Student: Let's start with the surface the binder covers. The target is a transcriptional regulator from Parasutterella, and the binder is a minibinder of 92 residues. What does that surface look like?
Target sequence: MRNIKTKRYVKIAMKLKHYFEKHPEISQKHLAEQLGVTPEFVSMLVTGKRTGSIEKCILIEELTNGEVTVEDLRPQNSWNKMRNNLLRRMINQ
Starting binder sequence: QEEEEEDEGTLEAAINDAKTVFKQVKKMASMVLKKAKSGGLSKKIAKELVRDLKKFFKEQVNPLIKKFNSPALYEILKEAEEYEKEVLELLQ

Predicted starting complex, target first:
């Protein structure tokens, strides 16, 4: 029996880590400067050791052009589930 | 050097998170209203989505209220409930 919480934690780390791998011109230090936080805080987001405020998560989503979403950073808040359900039902009418 | 807003255990952080969630709920509810008014979304589905947004808002804010028991958080919850009632009335 697998721990669902552990799987989501691993996926969060991969999403933000993957963003930096996909965009080598963008450093963790640069993102930290745009967010007004330390490079160490961004490193902790990449490893999943910290969760940012909802406002910081929204800023990250905007700065990454949607490649990293609020729910990617805060999986326990069911944010992506709510947003995806709403969009699906609005579009598929 | 270090940014204190990363310390998400404060009442101020909780108030800011609750306000942010409410702002996003209003944005999503406005999208639902606009599509329903244009005829692109049935009233039944629009009402269901608005009620789902209300549940989502409470799921995000109730733990903060239980943790801090602050009048500021209760006021935000009250404003959100009044807003949701207004949206549902517009969808009648």
């Amino acid at each position: 029996m697998r721990n669902i919480k552990t799987k989501r934690y691993v996926k969060i780390a991969m999403k933000l880590k993957h963003y930096f791998e996909k965009h080598p011109e963008i450093s963790q230090k640069h993102l930290a400067e745009q967010l007004g936080v330390t490079p160490e805080f961004v490193s902790m987001l990449v490893t999943g050791k910290r969760t940012g405020s909802i406002e910081k998560c929204i800023l990250i989503e905007e700065l990454t052009n949607g490649e990293v979403t609020v729910e990617d950073l805060r999986p326990q808040n069911s944010w992506n589930k709510m947003r995806n359900n709403l969009l699906r039902r609005m579009i598929n009418q | 050097q270090e940014e204190e807003e990363e310390d998400e255990g404060t009442l101020e952080a909780a108030i800011n998170d609750a306000k942010t969630v409410f702002k996003q709920v209003k944005k999503m509810a406005s999208m639902v209203l606009k599509k329903a008014k244009s005829g692109g979304l049935s009233k039944k589905i629009a009402k269901e989505l608005v009620r789902d947004l209300k549940k989502f808002f409470k799921e995000q804010v109730n733990p903060l209220i239980k943790k801090f028991n602050s009048p500021a958080l209760y006021e935000i919850l009250k404003e959100a409930e009044e807003y949701e009632k207004e949206v549902l009335e517009l969808l009648q």

Tutor: It has two neighbouring parts. One is a stretch from Gly36 to Ile58, where the greasy Val37, Phe41 and Ile54 sit among polar and charged residues such as Thr38, Arg50, Ser53, Glu55 and Lys56. The other is a helix near the target's end, with Trp79, Met82, Leu86, Leu87 and Met90 offering a greasy face and Arg83 and Arg89 adding positive charge. Every structure and binding effect we discuss is computed; they are plausible, but none has been measured. The starting binder has no reliable modelled pose, so its first contacts can't be described.

Student: Step one makes two edits on the binder's second helix: leucine 41 to histidine and leucine 49 to phenylalanine. Would swapping the parent sequence for this variant improve the predicted hit?

Tutor: No, it's a predicted setback, so the starting sequence stays the parent sequence. Histidine is more polar than leucine, and phenylalanine is bulkier and aromatic. Neither version has a trustworthy pose, though, so the contacts can't explain the result or say which edit matters.

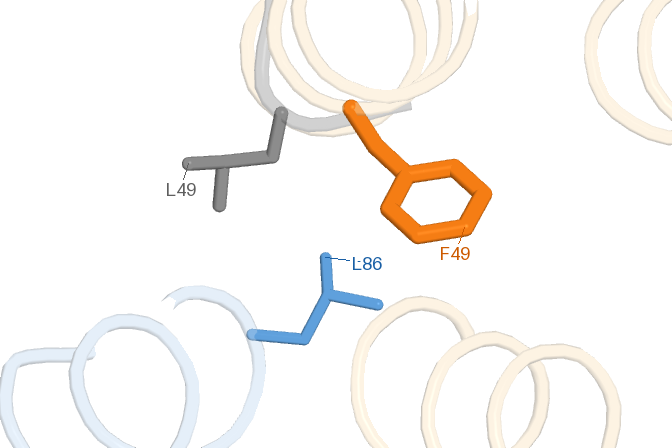
Leucine 49 to phenylalanine, with the old binder laid onto the new pose: old side chain gray, new one orange, target residue Leu86 blue. In every panel, a dashed line is a polar contact in that particular model; the text goes by what most predictions agree on, which may be fewer bonds.

Student: Step two takes aspartate 17 to leucine on the first helix, plus glycine 40 to glutamine and glutamate 48 to glycine on the second. What does the trio do to predicted affinity?

Tutor: It lowers it, by the predictions, and the parent sequence is unchanged. Two of the three edits remove a negative charge, which may matter on a target surface rich in arginine and lysine. That is only an inference, because again no pose is clear enough to show what any of these residues touches.

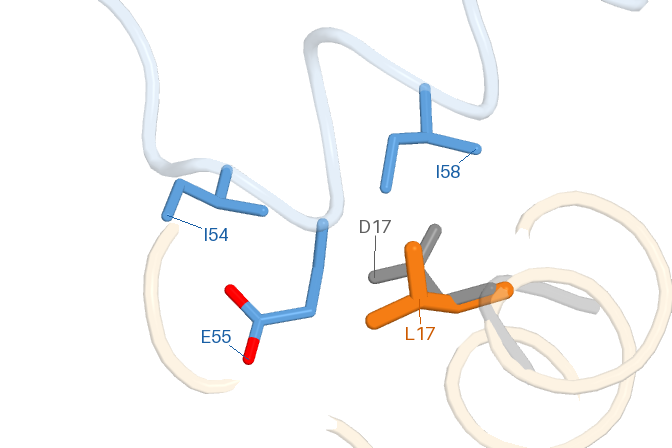
Aspartate 17 to leucine, with the old binder laid onto the new pose and target residues Ile54, Glu55 and Ile58 drawn.

Student: Step three changes glutamine 1 to asparagine and glutamate 5 to aspartate in the binder's opening loop, and asparagine 16 to lysine at the start of the first helix. Up, down or flat for predicted binding?

Tutor: Up, so all three edits join the parent sequence. Now there is a pose to read. The binder's Asp5 hydrogen-bonds to the target's Thr38 and rests against Phe41, while Lys16 forms a salt bridge with Glu55. Asn1 has no lasting contact. The opposite charges of Lys16 and Glu55 probably help, but without a clear earlier pose we can't say what was gained, or share out the credit.

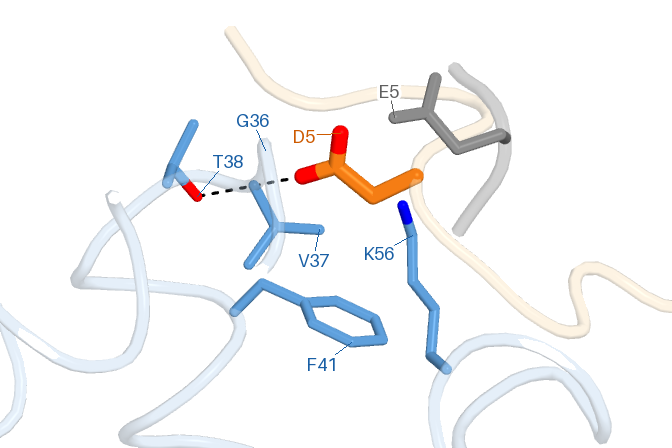
Glutamate 5 to aspartate, with target residues Gly36, Val37, Thr38, Phe41 and Lys56 drawn.

Student: Step four is on the second helix: serine 42 to lysine and leucine 49 to isoleucine. If I introduce both, does predicted binding go down?

Tutor: No, it is predicted to go up, and both edits are kept. Leu49 lay against the target's Arg89; Ile49 lies against Leu86 instead. Residue 42 makes no lasting contact before or after. On the first helix, Val25 gains Met82, and Met28 gains Leu87 and Met90, while Val32 loses Leu86 and both Lys35 and Leu41 lose Met90. One likely reason is that a greasy side chain is better matched to Leu86 than to a charged arginine.

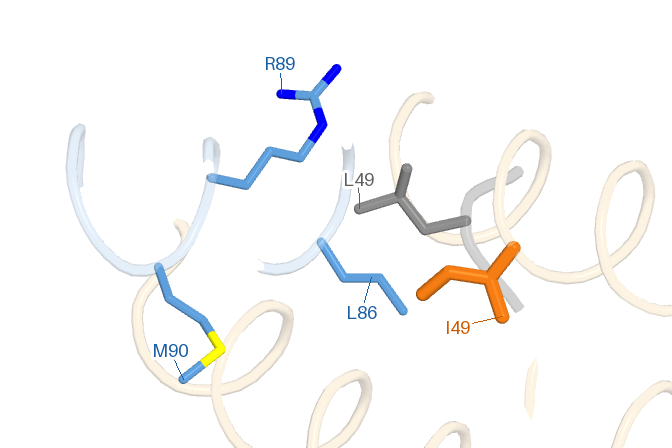
Leucine 49 to isoleucine, with target residues Leu86, Arg89 and Met90 drawn.

Student: Step five pairs aspartate 7 to glutamate, in the loop, with glutamate 59 to lysine, on the second helix. Is that a gain or a loss for predicted binding?

Tutor: A loss, and a large one in the predictions, so neither edit is kept. Asp7 had a salt bridge with the target's Arg50, and Glu7 makes no lasting contact. Glu59 only brushed Ser78, and Lys59 loses even that. Glutamate carries the same charge as aspartate, so its extra length may be what costs the bridge.

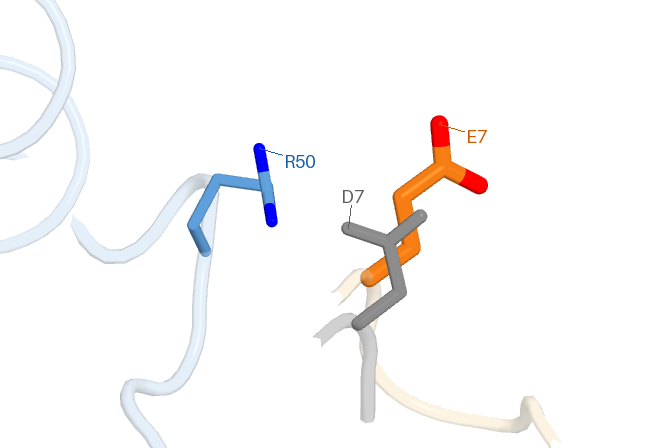
Aspartate 7 to glutamate, with target residue Arg50 drawn.

Student: Step six has aspartate 7 to glutamate again, now with glutamine 24 to glutamate on the first helix. Would that variant improve the predicted hit?

Tutor: No, it's a large predicted setback, and the parent sequence stands. Glu24 looks good in isolation: it keeps Gln24's packing against Ile58 and Trp79 and adds a salt bridge with Arg83. Phe56 also gains Met82. But the bridge from Asp7 to Arg50 is lost again, Met28 leaves Met90, and Ile45 leaves Arg89. Lys44 moves away from the like-charged Arg89, which should be a relief. The losses may outweigh the gains, though the contacts don't settle it.

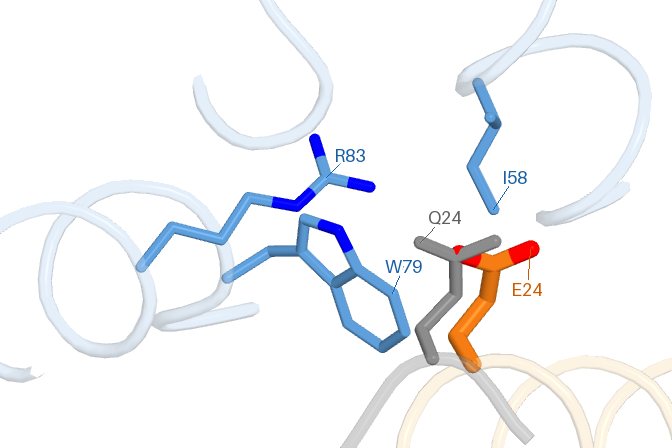
Glutamine 24 to glutamate, with target residues Ile58, Trp79 and Arg83 drawn.

Student: Step seven changes glutamate 6 and glutamate 8, both in the loop, to proline, and lysine 23 to arginine on the first helix. What happens to predicted affinity?

Tutor: The predictions raise it, and all three edits carry forward. Pro6 makes a backbone hydrogen bond to the target's Arg50, where Glu6 had no lasting contact. Glu8's hydrogen bond to Thr51 gives way to Pro8 packing against Arg50. Arg23, like Lys23, touches nothing lasting. Nearby, Glu4 now packs against Val37 and hydrogen-bonds to Thr38, including its backbone. Proline is stiff, so it may steady the loop, but the edits weren't separated.

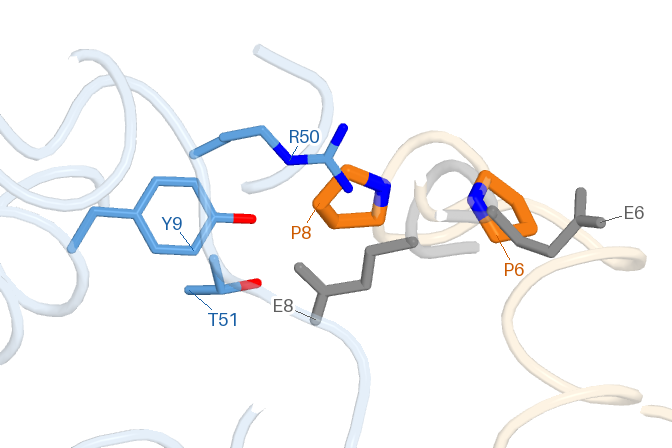
Glutamate 8 to proline and glutamate 6 to proline, with target residues Tyr9, Arg50 and Thr51 drawn.

Student: Step eight puts two aromatics into the loop: proline 8 to tryptophan and threonine 10 to tyrosine. Up, down or flat?

Tutor: Down, and far down in the predictions, so the parent sequence keeps Pro8 and Thr10. Trp8 loses the packing against Arg50, and position 10 has no lasting contact either way. Glu4 loses Val37 and its hydrogen bonds to Thr38, while Lys35 gains only some packing on Gln93. Side chains this bulky may push the loop off the target.

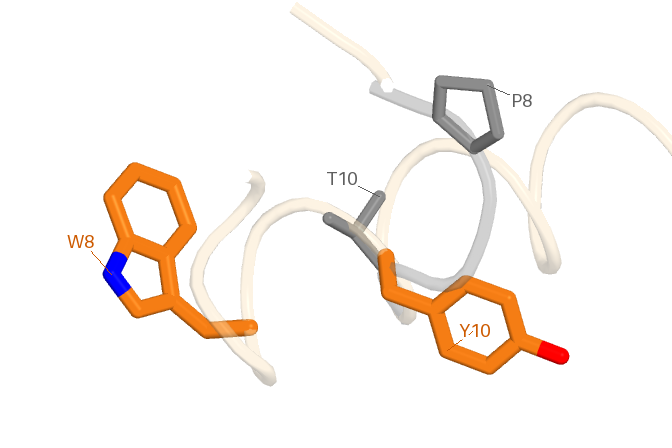
Proline 8 to tryptophan and threonine 10 to tyrosine, with the old binder laid onto the new pose and no target residue close enough to be drawn.

Student: Step nine combines glutamate 3 to glutamine and threonine 10 to tryptophan in the loop with valine 32 to leucine on the first helix. Does predicted binding go down?

Tutor: Yes, it drops a long way in the predictions, and none of the three is kept. In the parent sequence, Glu3 makes a backbone hydrogen bond to the target's Lys56, Val32 packs against Arg89 and Met90, and Thr10 has no lasting contact. The variant has no dependable pose, so we can't see which of these contacts survive or which edit does the harm.

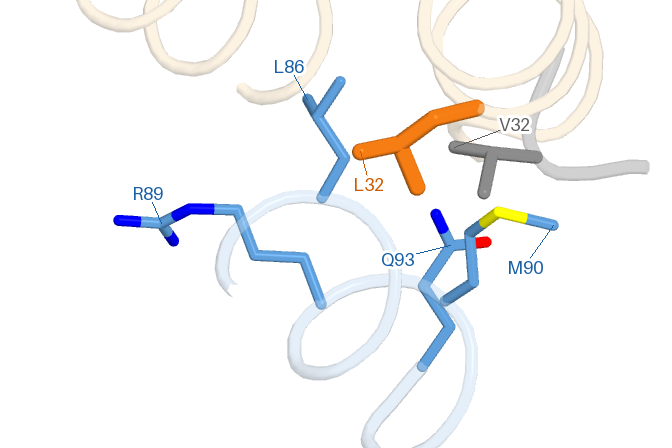
Valine 32 to leucine, with target residues Leu86, Arg89, Met90 and Gln93 drawn.

Student: Step ten has two edits on the first helix: aspartate 17 to leucine and valine 32 to glycine. A gain or a loss?

Tutor: A loss, again predicted to be large, so both residues stay as they were. Asp17 hydrogen-bonds to the backbone of the target's Ile54, packs against that residue, and forms a salt bridge with Arg74. Leucine has no charge for the bridge, and glycine has no side chain to pack where Val32 meets Arg89 and Met90. Those are likely reasons, but the variant's own pose is unclear.

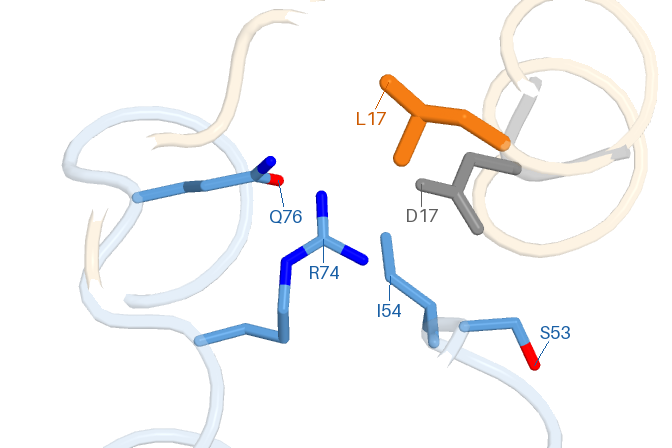
Aspartate 17 to leucine, with the variant laid onto the earlier design's pose and target residues Ser53, Ile54, Arg74 and Gln76 drawn.

Student: Step eleven changes proline 8 to glycine in the loop and glutamine 60 to asparagine on the second helix. Would that improve the predicted hit?

Tutor: No, it's another large predicted setback, and the parent sequence is unchanged. Pro8 packs against Arg50, and Gln60 hydrogen-bonds to the target's Ser78. Glycine offers no side chain to pack, and asparagine is shorter than glutamine, so both contacts may suffer. The variant's pose is too uncertain to confirm it.

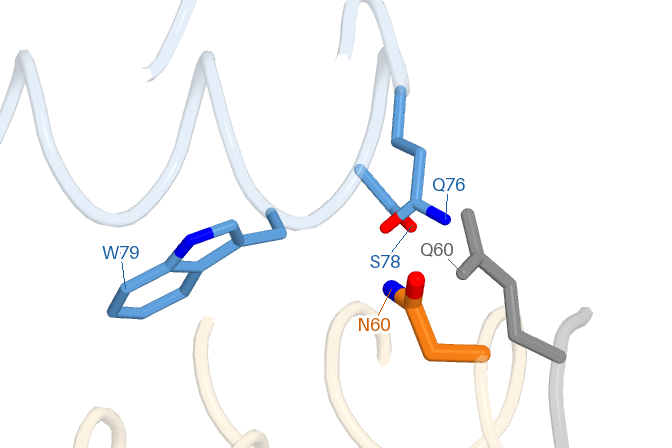
Glutamine 60 to asparagine, with the variant laid onto the earlier design's pose and target residues Gln76, Ser78 and Trp79 drawn.

Student: Step twelve makes three edits: alanine 36 to leucine, in the turn between the helices, then isoleucine 45 to phenylalanine and glutamate 59 to aspartate on the second helix. What happens to predicted affinity?

Tutor: It is predicted to fall, so the parent sequence stays. Ala36's backbone hydrogen bond to the target's Gln93 disappears. Phe45 packs against Gln93 instead of Arg89, and Asp59 loses a faint touch on Ser78. Contacts elsewhere are traded: Met28 swaps Arg83 for Met82, Lys35 gains Met90 and Ile49 gains Arg89, but Val25 loses Met82 and Glu4 stops packing on Thr38. The larger side chains may shift the turn, though no edit can be singled out.

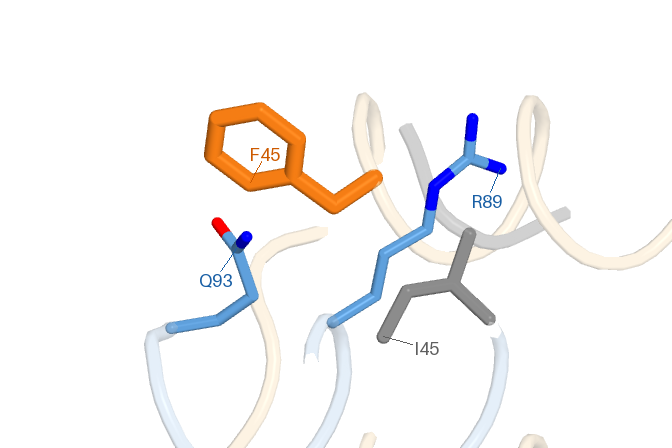
Isoleucine 45 to phenylalanine, with target residues Arg89 and Gln93 drawn.

Student: Step thirteen returns to the loop, with glutamate 2 to valine and glutamate 3 to asparagine. Up, down or flat?

Tutor: Up, by the predictions, and both edits enter the parent sequence. Asn3 keeps the backbone hydrogen bond to Lys56, which fits, since that bond doesn't use the side chain. Val2, like Glu2, has no lasting contact. Val25 gains Trp79, but Glu4 stops packing on Thr38, and Asp5 now sits near the like-charged Glu55. These mixed changes don't really explain the improvement.

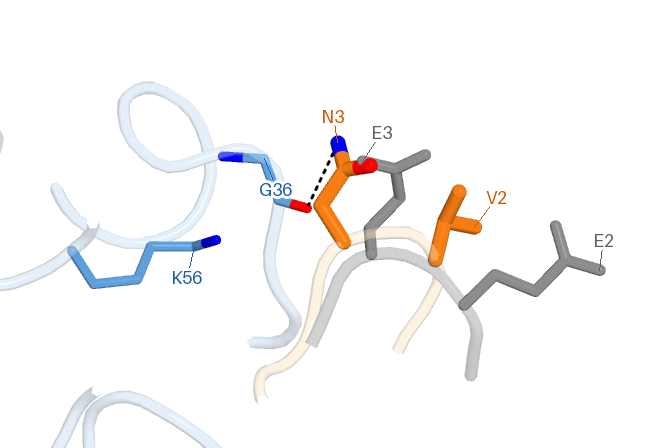
Glutamate 3 to asparagine and glutamate 2 to valine, with target residues Gly36 and Lys56 drawn.

Student: Step fourteen takes valine 21 to isoleucine on the first helix, and isoleucine 45 to threonine and lysine 55 to asparagine on the second. Does predicted binding go down?

Tutor: Yes, it drops sharply in the predictions, and none of these is kept. Ile21 moves from the target's Trp79 to Ile54. Thr45 swaps packing on Arg89 for a hydrogen bond to Gln93, and Asn55 loses a slight touch on Ser78. Val25 loses Trp79 and Met82, and Met28 loses Leu87. New contacts from Lys35 to Met90, Leu41 to Gln93 and Ile49 to Arg89 don't seem to compensate, perhaps because so much greasy contact around Trp79 is gone.

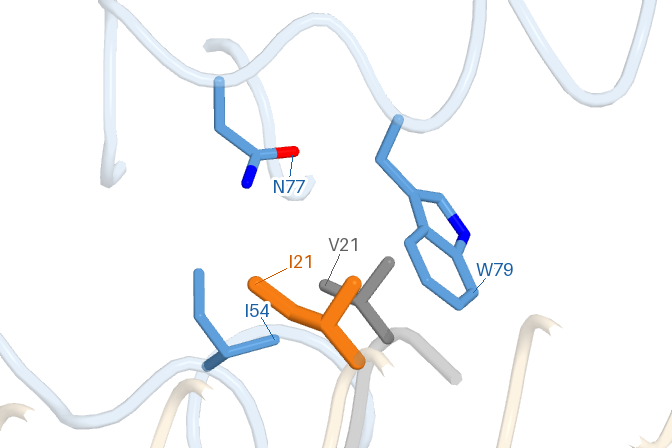
Valine 21 to isoleucine, with target residues Ile54, Asn77 and Trp79 drawn.

Student: Step fifteen has aspartate 5 to glutamate in the loop and glutamine 60 to leucine on the second helix. A gain or a loss?

Tutor: A predicted loss, so Asp5 and Gln60 remain. Glu5 still packs against Phe41 and hydrogen-bonds to Ser53, but it loses the salt bridge with Lys56 and the backbone hydrogen bond to Arg50. Leu60 loses its packing on Asn77. Asn3 also loses its bond to Lys56, and Glu4 loses Val37 and its hydrogen bond to Thr38. The charge at position 5 is unchanged, so the longer side chain may simply fit less well.

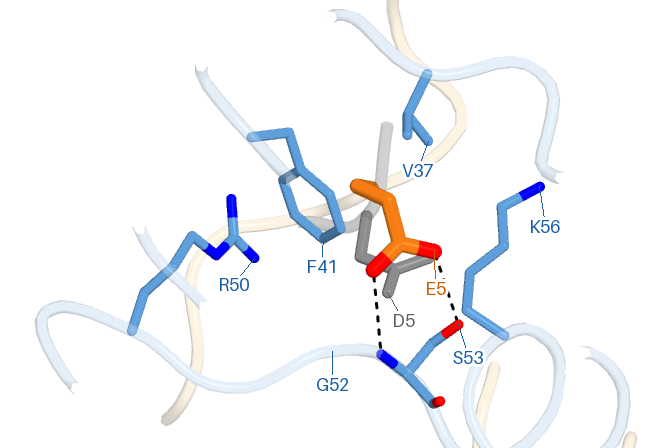
Aspartate 5 to glutamate, with target residues Val37, Phe41, Arg50, Gly52, Ser53 and Lys56 drawn.

Student: Step sixteen is on the first helix: glutamine 24 to valine and lysine 35 to tyrosine. Would it improve the predicted hit?

Tutor: No, it's a large predicted setback, and the parent sequence holds. Val24 keeps Trp79 but loses Ile58. Lys35 had hydrogen-bonded to the backbones of Met90 and Gln93, and Tyr35 makes no lasting contact. Val21 and Val25 both leave Trp79, and Val25 leaves Met82 too. Met28 gains Met82, and Gly40 and Lys42 gain backbone hydrogen bonds to Gln93. Losing lysine's polar reach at the helix end is a plausible cause, but not an isolated one.

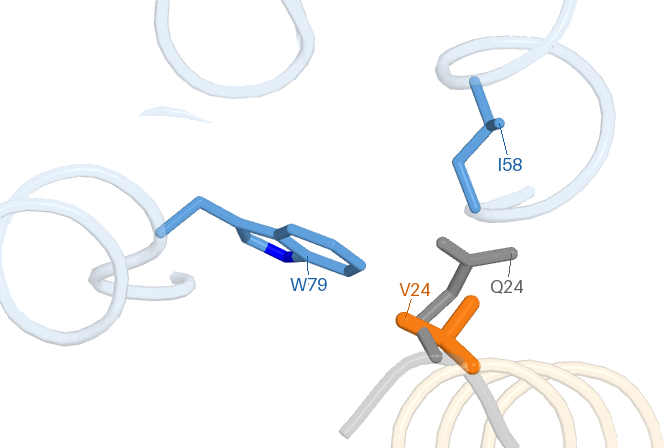
Glutamine 24 to valine, with target residues Ile58 and Trp79 drawn.

Student: Step seventeen changes proline 8 to alanine in the loop, lysine 16 to histidine on the first helix and isoleucine 45 to threonine on the second. What happens to predicted affinity?

Tutor: The predictions lower it, and the parent sequence stays. Ala8 loses Arg50, and Thr45 scarcely meets Arg89. His16 still packs and hydrogen-bonds with Glu55, but the salt bridge is gone, as is the packing on Ser53. Arg23 picks up a salt bridge with Glu55, Met28 gains Met82 and Lys35 gains Met90, yet Val21 and Val25 leave Trp79, and Val25 leaves Met82. Histidine is usually only partly charged, so it probably answers Glu55 less strongly than lysine.

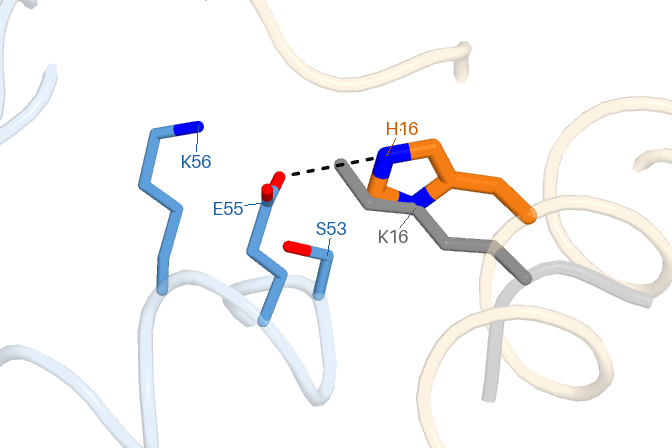
Lysine 16 to histidine, with target residues Ser53, Glu55 and Lys56 drawn.

Student: That was the last step. Which sequence comes out on top?

Tutor: The parent sequence from step thirteen, carrying the edits of steps three, four, seven and thirteen. It is predicted to bind far better than the start, with a confidently modelled interface.
Final binder sequence: NVNEDPDPGTLEAAIKDAKTVFRQVKKMASMVLKKAKSGGLKKKIAKEIVRDLKKFFKEQVNPLIKKFNSPALYEILKEAEEYEKEVLELLQ

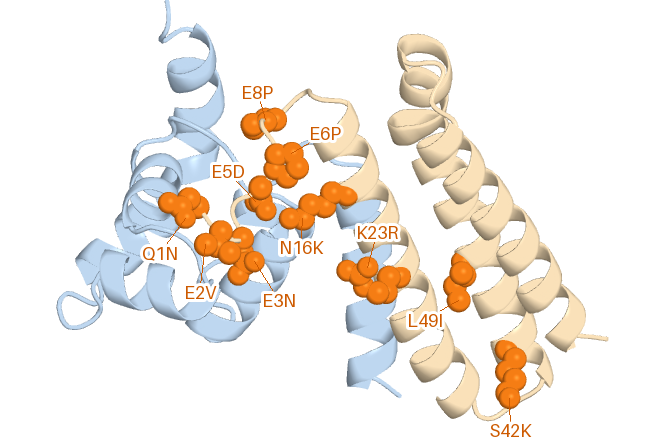
The whole final complex, with the target pale blue, the binder pale orange, and the side chains that differ from the start shown as orange spheres.

Student: So what does this target want from a binder?

Tutor: The predictions favor three things.

First, a snug, polar loop. Asp5 meets Ser53 and Lys56, and going back to glutamate came with a loss. Glu4 reaches Thr38, and residue 3 bonds to Lys56 through its backbone. Prolines at 6 and 8 sit by Arg50; tryptophan, glycine and alanine at 8 all came with losses, though always beside other edits. Avoid large aromatics at 8 and 10, and be wary of glutamate at 7.

Second, matched charges at the start of the first helix: a lysine at 16 for Glu55, and an aspartate at 17 for Arg74 and the backbone of Ile54. Leucine at 17 accompanied a loss both times.

Third, medium-sized greasy side chains facing the target's end helix. Val21, Val25 and Met28 cover Trp79, Met82, Leu86, Leu87 and Met90, with Ile49 on Leu86. Val32 and Ile45 lie along Arg89, where Glu48 adds a salt bridge. Gln24, Lys35 and Gln60 supply polar contacts around this patch, and every replacement tried at those three came with a loss. Most edits came in groups, so treat each position as a strong hint and test it alone.